A methionine sits among leucines and isoleucines on a helix of this target, a response regulator from Pedobacter, with acidic residues on either side. Every structure and binding effect described here is computed, not measured.

Target sequence: MEKKILVIDDNADILELVTMILELDGFEVVSSKNGLETESLVAEHKPDAILLDVLLGNVDGRYLCHLVKSNSETSHIPVIMISASHAARSIQEGYCQPDDFVSKPFDIDDLVFRIRKLL

Starting minibinder, 75 residues: MKKLIKKIKKLYFKYKDKNGGEIEYSEYGLIVYLQYQFLKRVKKRGLYKDKKISKLLKRINKKYKKIVEEIEKKQ

Co-folded model of the target and the binder:
């Protein structure tokens, strides 16, 4: 049974390359450039893990992480936050509690390892 | 390909966005790095004949060839 990963990043080339790499590594991937679709995609696809960029243009990925973690139907889904800013690691306790955090630029083998560790 | 990856890593960590991103790492370098990692996996699995994969590789390669050349001119 393939694990399903939801990937949210507003950079189309990063999104497409990460998607293709994860698919080659044996994952099913659902992806979107639009952070505002996150809740509906989680409800529709029920992913086994979420990769969520902090900087999504029109919305803060940390807020989206909060929404996932505060909804009892989705709070069990692991969330890995990805960001160019180390300040995002200092997420306020109780507001947004991602399961892991990865800085850009990231090593893709390390990211895959972190995903598998949370599944 | 290895020499190109080493050069891209140097440019990636030295390159700063003209728009003043103080901690801007440059998504160009990350994209080129990911392209290399994708190619490595494609090669390992013998998937060069896959048309979907070939089309993606050609598109990314064409788009970022000029960006790599532009970065090299600034040296």
């Amino acid at each position: 049974m393939e694990k399903k990963i939801l990937v949210i990043d507003d950079n189309a080339d990063i999104l497409e390359l990460v998607t293709m790499i994860l698919e080659l590594d044996g994952f099913e991937v659902v992806s979107s450039k639009n952070g505002l679709e996150t809740e509906s995609l989680v409800a529709e696809h029920k992913p086994d893990a979420i990769l969520l960029d902090v900087l999504l243009g029109n919305v803060d990925g940390r807020y989206l992480c909060h929404l996932v973690k505060s909804n009892s139907e989705t709070s069990h889904i692991p969330v890995i936050m990805i960001s160019a800013s180390h300040a995002a690691r200092s997420i306020q306790e109780g507001y947004c509690q991602p399961d892991d955090f990865v800085s850009k630029p990231f090593d893709i083998d390390d990211l895959v390892f972190r995903i598998r560790k949370l599944l | 390909m290895k020499k190109l990856i080493k050069k891209i890593k140097k440019l990636y960590f030295k390159y700063k966005d003209k728009n003043g991103g103080e901690i801007e790492y440059s998504e160009y370098g990350l994209i080129v790095y990911l392209q290399y990692q994708f190619l490595k996996r494609v090669k390992k699995r013998g998937l060069y004949k896959d048309k979907k994969i070939s089309k993606l590789l050609k598109r990314i390669n064409k788009k970022y060839k000029k960006i790599v050349e532009e970065i090299e001119k600034k040296q």

That methionine is target M20, and the binder meets its helix with its own second and third helices. Substitutions always refer to the binder, and each mutant is made from the incumbent, the best design so far.

Does the L34K/F38M mutant retain, exceed or fall short of the starting design's binding? It is predicted to fall far short. In the second helix, L34 rests against target I14, L17, I21 and I108, while F38 covers target L17, M20, I21 and L24. The mutant cannot be placed reliably. Burying a lysine's charge is a likely cost, though losing the ring may also matter.

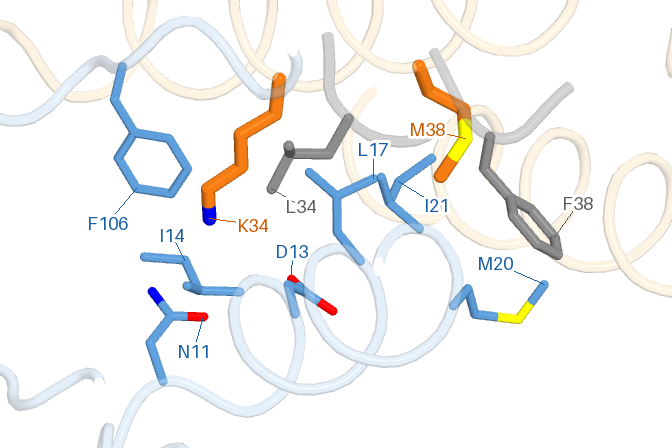
L34K and F38M are shown with old side chains in gray, new ones in orange, and target residues including I14, L17, M20 and I21 in blue. Throughout, dashed lines are the polar contacts of just the one model drawn; the description keeps to bonds found in a majority of the models.

In what direction, if any, would F38W and R41Y move binding? Sharply downward, by prediction. R41 pairs with target D25 and D109, salt bridges that tyrosine cannot make, and tryptophan adds bulk at 38. No dependable complex emerges, so blaming the lost charge is an inference.

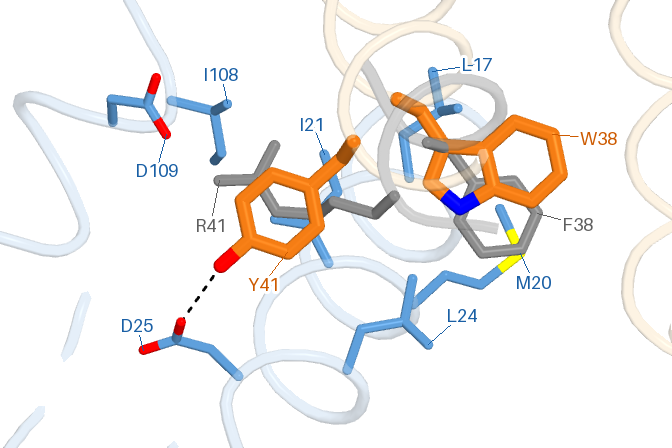
R41Y and F38W appear beside target M20, I21, D25 and D109.

What follows for target engagement from E24Y, Y33S and R41K? Engagement is predicted to strengthen, and this mutant becomes the incumbent. K41 keeps both salt bridges, and binder Y24 reaches from a loop to target P105. S33 gives up tyrosine's hydrogen bond to the target backbone at I108, while binder Q37 now bonds to that backbone at F106 and I108. The smaller serine may make room for glutamine, but no substitution is tested alone.

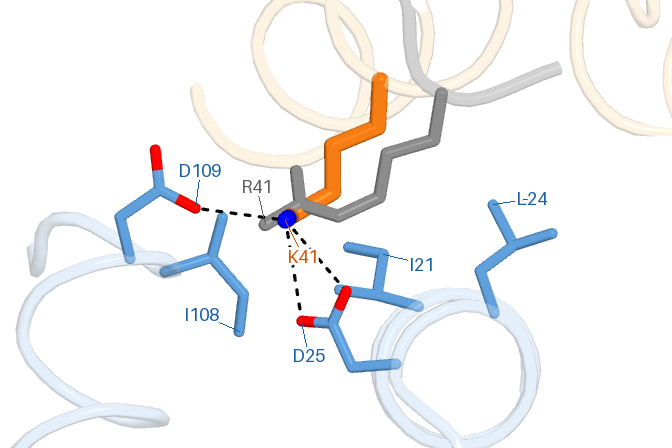
R41K is shown with target L24, D25 and D109.

Does the L30E/Q35M/L56N mutant gain or lose affinity against the incumbent? It gains predicted affinity, and all three substitutions are kept. E30 forms a salt bridge with target K104, despite the like charge of target D9 nearby. M35 settles against target L17, which glutamine only grazed. In the third helix, N56 keeps just target M20 of leucine's partners, while binder R59 and I60 also close on that methionine.

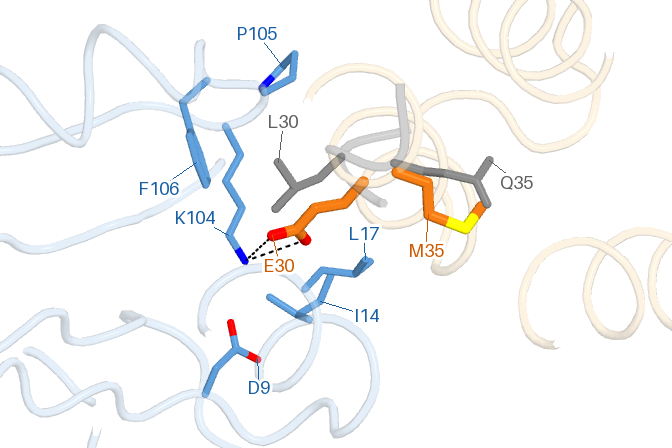
L30E and Q35M appear near target D9, I14, L17 and K104.

With Q37E, K41F and I53L, does the binder match, exceed or fall short of the incumbent? Its computed binding falls far short, with no trustworthy arrangement on the target. Glutamate cannot donate the hydrogen bond that Q37 can offer a backbone carbonyl, and phenylalanine cannot pair with target D25 and D109. Either loss seems likelier to matter than the change at I53, which only brushes target L24.

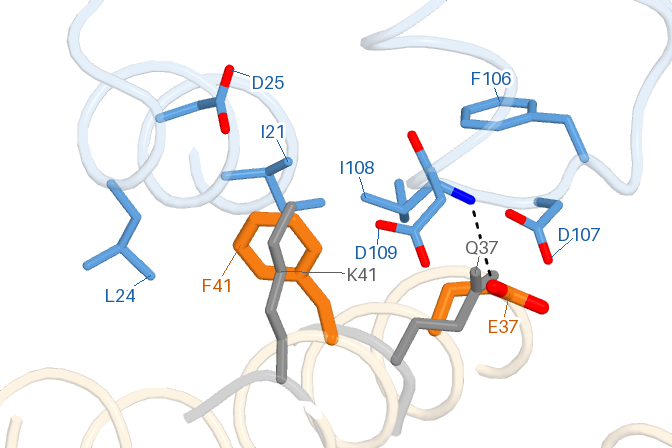
K41F and Q37E are drawn with target D25, F106, I108 and D109.

Which way, if any, would L34M, R45D and N56I move binding? Far downward, in the model. At the end of the second helix, R45 bonds to the backbone of target L24 and pairs with target D25. Aspartate does neither and may be repelled, and binder K41 also loses target D109. M34 trades target I21 for I108, while I56 brings a nonpolar group against target E16.

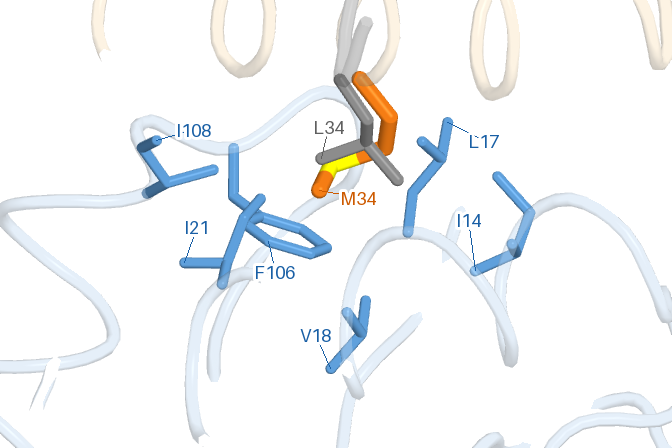
L34M is shown among target I14, L17, I21, F106 and I108.

What consequence do E30K, F38K and R59M have for engagement? Much weaker engagement is predicted, and the mutant finds no convincing position. In the incumbent's geometry, K30 would face the positive target K104, K38 would put charge on target M20, I21 and L24, and M59 would forfeit a salt bridge to target E16. Any of these could contribute.

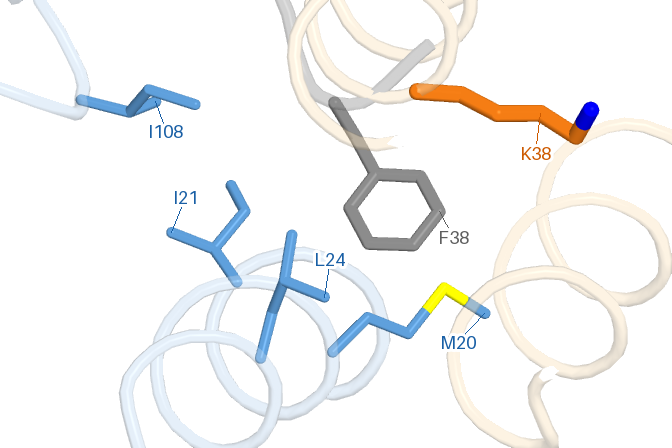
F38K is laid onto the earlier design's pose beside target M20, I21 and L24.

Is affinity gained or lost with I8V, I60V and K63L? Neither; predicted affinity is about conserved, and the incumbent stays. Position 8 lies off the interface, and V60 keeps target M20 but loses L17. L63 exchanges salt bridges to target D13 and E16 for packing against D13 and L17. Binder K66 picks up a bridge to D13, perhaps compensating.

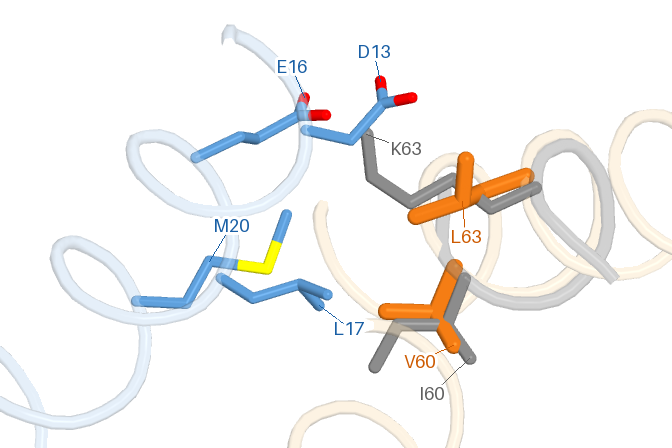
K63L and I60V appear with target D13, E16, L17 and M20.

Does the Q37Y/K52R/K63R mutant retain, exceed or fall short of the incumbent's binding? It falls short in the prediction. Y37 lies against target D107 and I108 but loses glutamine's backbone hydrogen bonds, a plausible cause. R52 preserves the salt bridge to target E23, whereas R63 holds target D13 and lets go of E16.

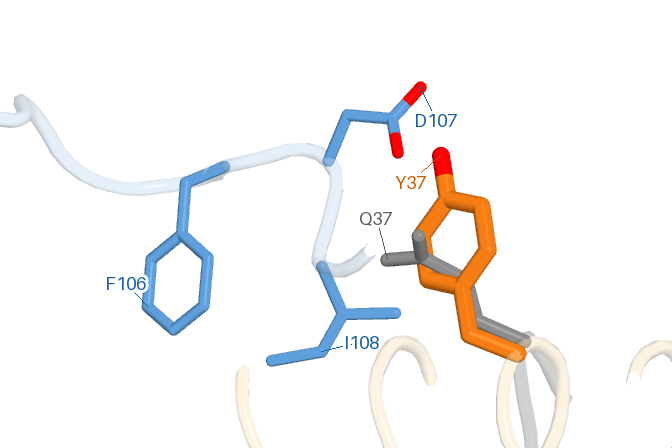
Q37Y is drawn beside target F106, D107 and I108.

In what direction, if any, would I5L and R59K shift binding? Upward, as computed, making this the new incumbent. Position 5, in the first helix, has no lasting contact with the target. K59 keeps arginine's salt bridge to target E16 and its contact with M20. The contacts do not explain the gain.

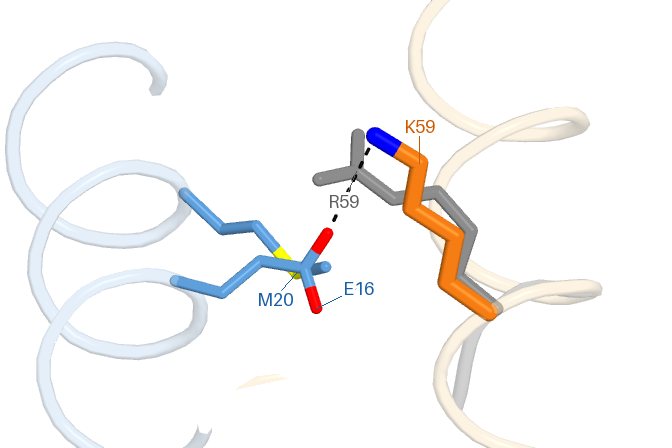
R59K is shown with target E16 and M20.

What would G20P, E27K and V32I do to engagement? Essentially no change is predicted, and they are not carried forward. None of these positions touches the target consistently before or after, which probably explains why even a charge reversal is tolerated.

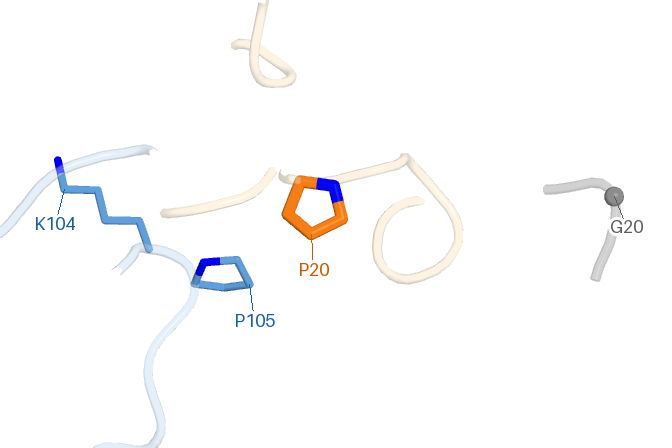
G20P appears with target K104 and P105, the old binder laid onto the new pose.

Does the L34I/Q37M/I60L mutant gain or lose affinity? It loses predicted affinity. L34 touches target I14, L17, I21 and F106, but isoleucine, which branches closer to the backbone, reaches only L17. M37 cannot make glutamine's hydrogen bonds, and L60 loses target L17. Shape and hydrogen bonding appear to matter beyond simple hydrophobicity.

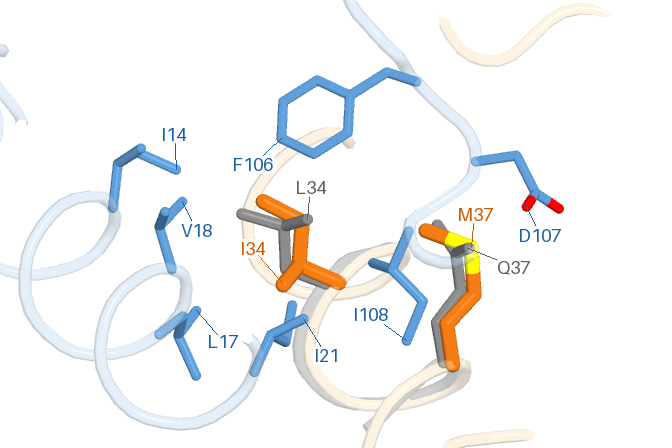
L34I and Q37M are drawn among target I14, L17, I21, F106 and I108.

Would a binder with M35S, K52R and K63R equal, exceed or fall short of the incumbent? Its modelled binding falls far short. Serine scarcely reaches target L17, where methionine fitted closely, and R52 loses the salt bridge to target E23. R63 keeps its bridges to target D13 and E16, so the first two changes are the likelier causes.

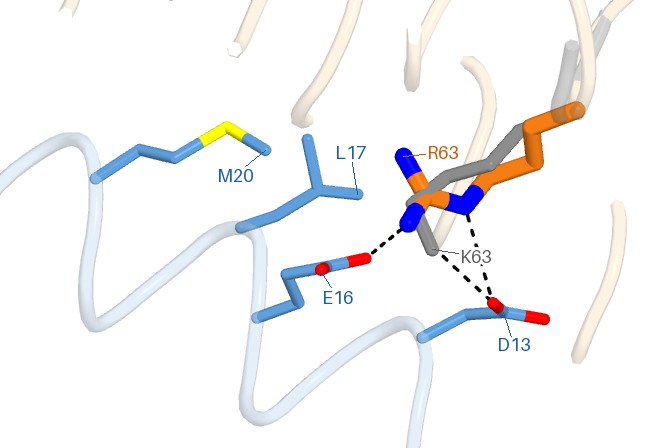
K63R is shown near target D13, E16 and L17.

Where, if anywhere, would E27D, E30A and R45Y move binding? Downward, by prediction. D27 gains a hydrogen bond to target N11 and a contact with I14. That apparently fails to repay the salt bridge to target K104 lost at 30, together with the links to target L24 and D25 lost at 45.

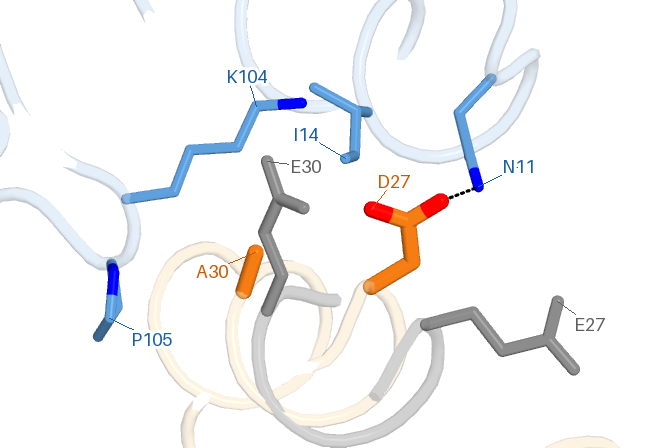
E30A and E27D appear beside target N11, I14, K104 and P105.

How does engagement respond to L57I and K63L? It is expected to stay about level, so the incumbent stands. Position 57 makes no sustained contact. L63 gives up both salt bridges but still touches target D13, again suggesting that this lysine's charge is dispensable.

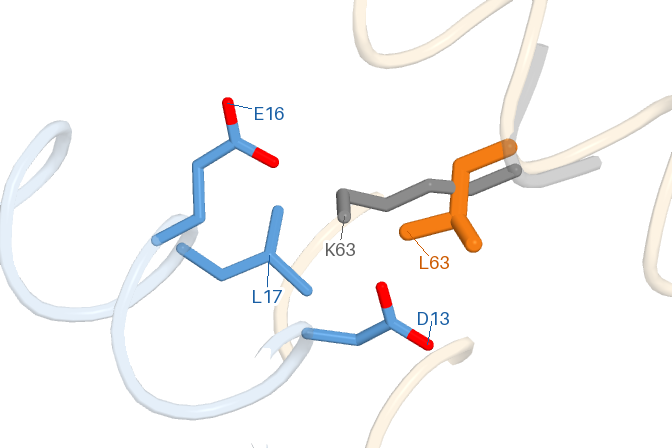
K63L is drawn with target D13, E16 and L17.

Do Q37M, F38S and K52L add affinity or take it away? They take away a great deal of predicted affinity. M37 loses the backbone hydrogen bonds, S38 keeps only target I21 of the ring's partners, and L52 abandons target E23. Binder N56 and K59 also slip off target M20, so the damage probably has several sources.

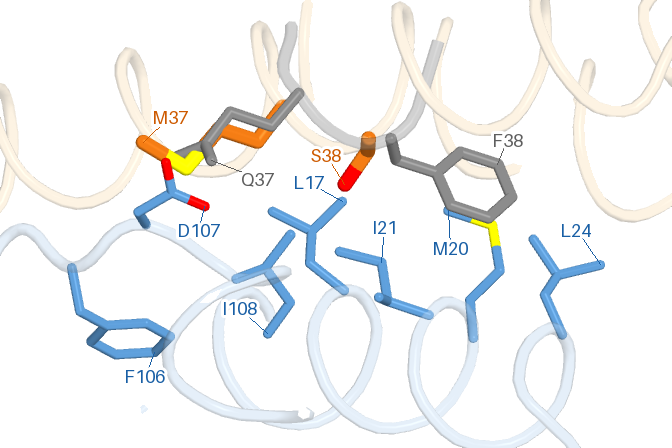
Q37M and F38S are shown with target M20, I21, L24, F106 and I108.

Does the E27S/F38W/K59I mutant retain, exceed or fall short of the incumbent's binding? It roughly retains it in the model and is not adopted. W38 covers target M20 and I21 and hydrogen bonds to the M20 backbone. I59 leans on target E16 and M20 without a salt bridge, and S27 skims target N11. Tryptophan can evidently fit at 38, which points toward R41Y as the trouble in the earlier pairing.

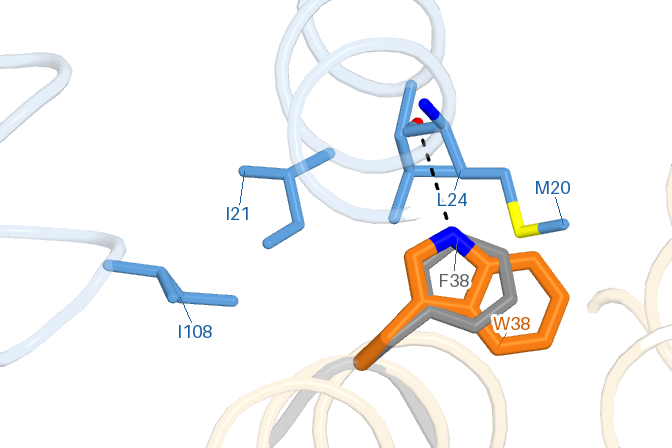
F38W appears against target M20, I21 and L24.

Which way, if any, would L34V, F38V and N56F push binding? Steeply downward, as computed. V34 no longer reaches target I21, and V38 loses target M20 and L24 while picking up L17. F56 spreads over target E16, L17 and M20, but bulk there apparently cannot replace the larger central side chains.

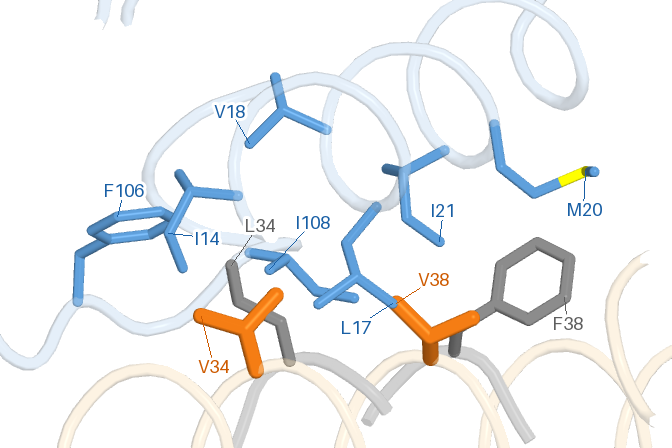
L34V and F38V are drawn among target I14, L17, M20, I21 and F106.

What consequence do R45K and N56L have for engagement? Much weaker engagement is predicted. K45 keeps arginine's links to target L24 and D25, and L56 still meets target M20, so their own contacts do not explain the drop. Elsewhere, binder I31 loses target I14 and L17, which may reflect a shift of the second helix.

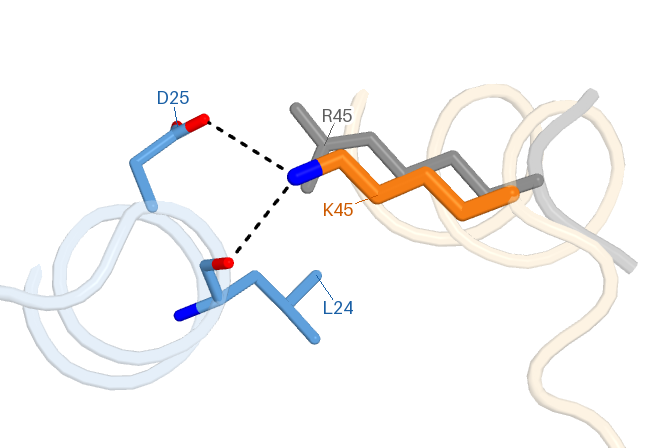
R45K is shown beside target L24 and D25.

The best design overall carries I5L, E24Y, L30E, Y33S, Q35M, R41K, L56N and R59K. Its interface is modelled with confidence, and it is predicted to bind far better than the start.

Final sequence: MKKLLKKIKKLYFKYKDKNGGEIYYSEYGEIVSLMYQFLKKVKKRGLYKDKKISKNLKKINKKYKKIVEEIEKKQ

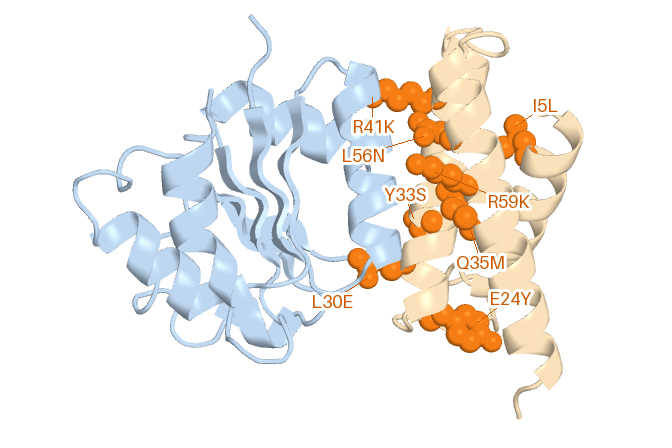
The whole final complex shows the target in pale blue and the binder in pale orange, with side chains that differ from the start as orange spheres.

The predictions favor a binder helix with a nonpolar center: leucine at 34, methionine at 35 and a large aromatic at 38, which with I31 cover target I14, L17, M20, I21 and L24. Beside these they favor glutamine at 37 to hydrogen bond with the target backbone at F106 and I108.

Around the rim, they favor complementary charges: glutamate at 30 for target K104, lysine at 41 for target D25 and D109, arginine at 45 for target D25, and lysine at 52 for target E23. Asparagine at 56 and lysine at 59 flank target M20, though 59 and 63 can accept nonpolar replacements.

Because the substitutions come in groups, the cautions are inferences. The predictions argue against charged or small side chains at 34 and 38, aromatics at 41, replacements for Q37 or R45, and a return to hydrophobic bulk at 56.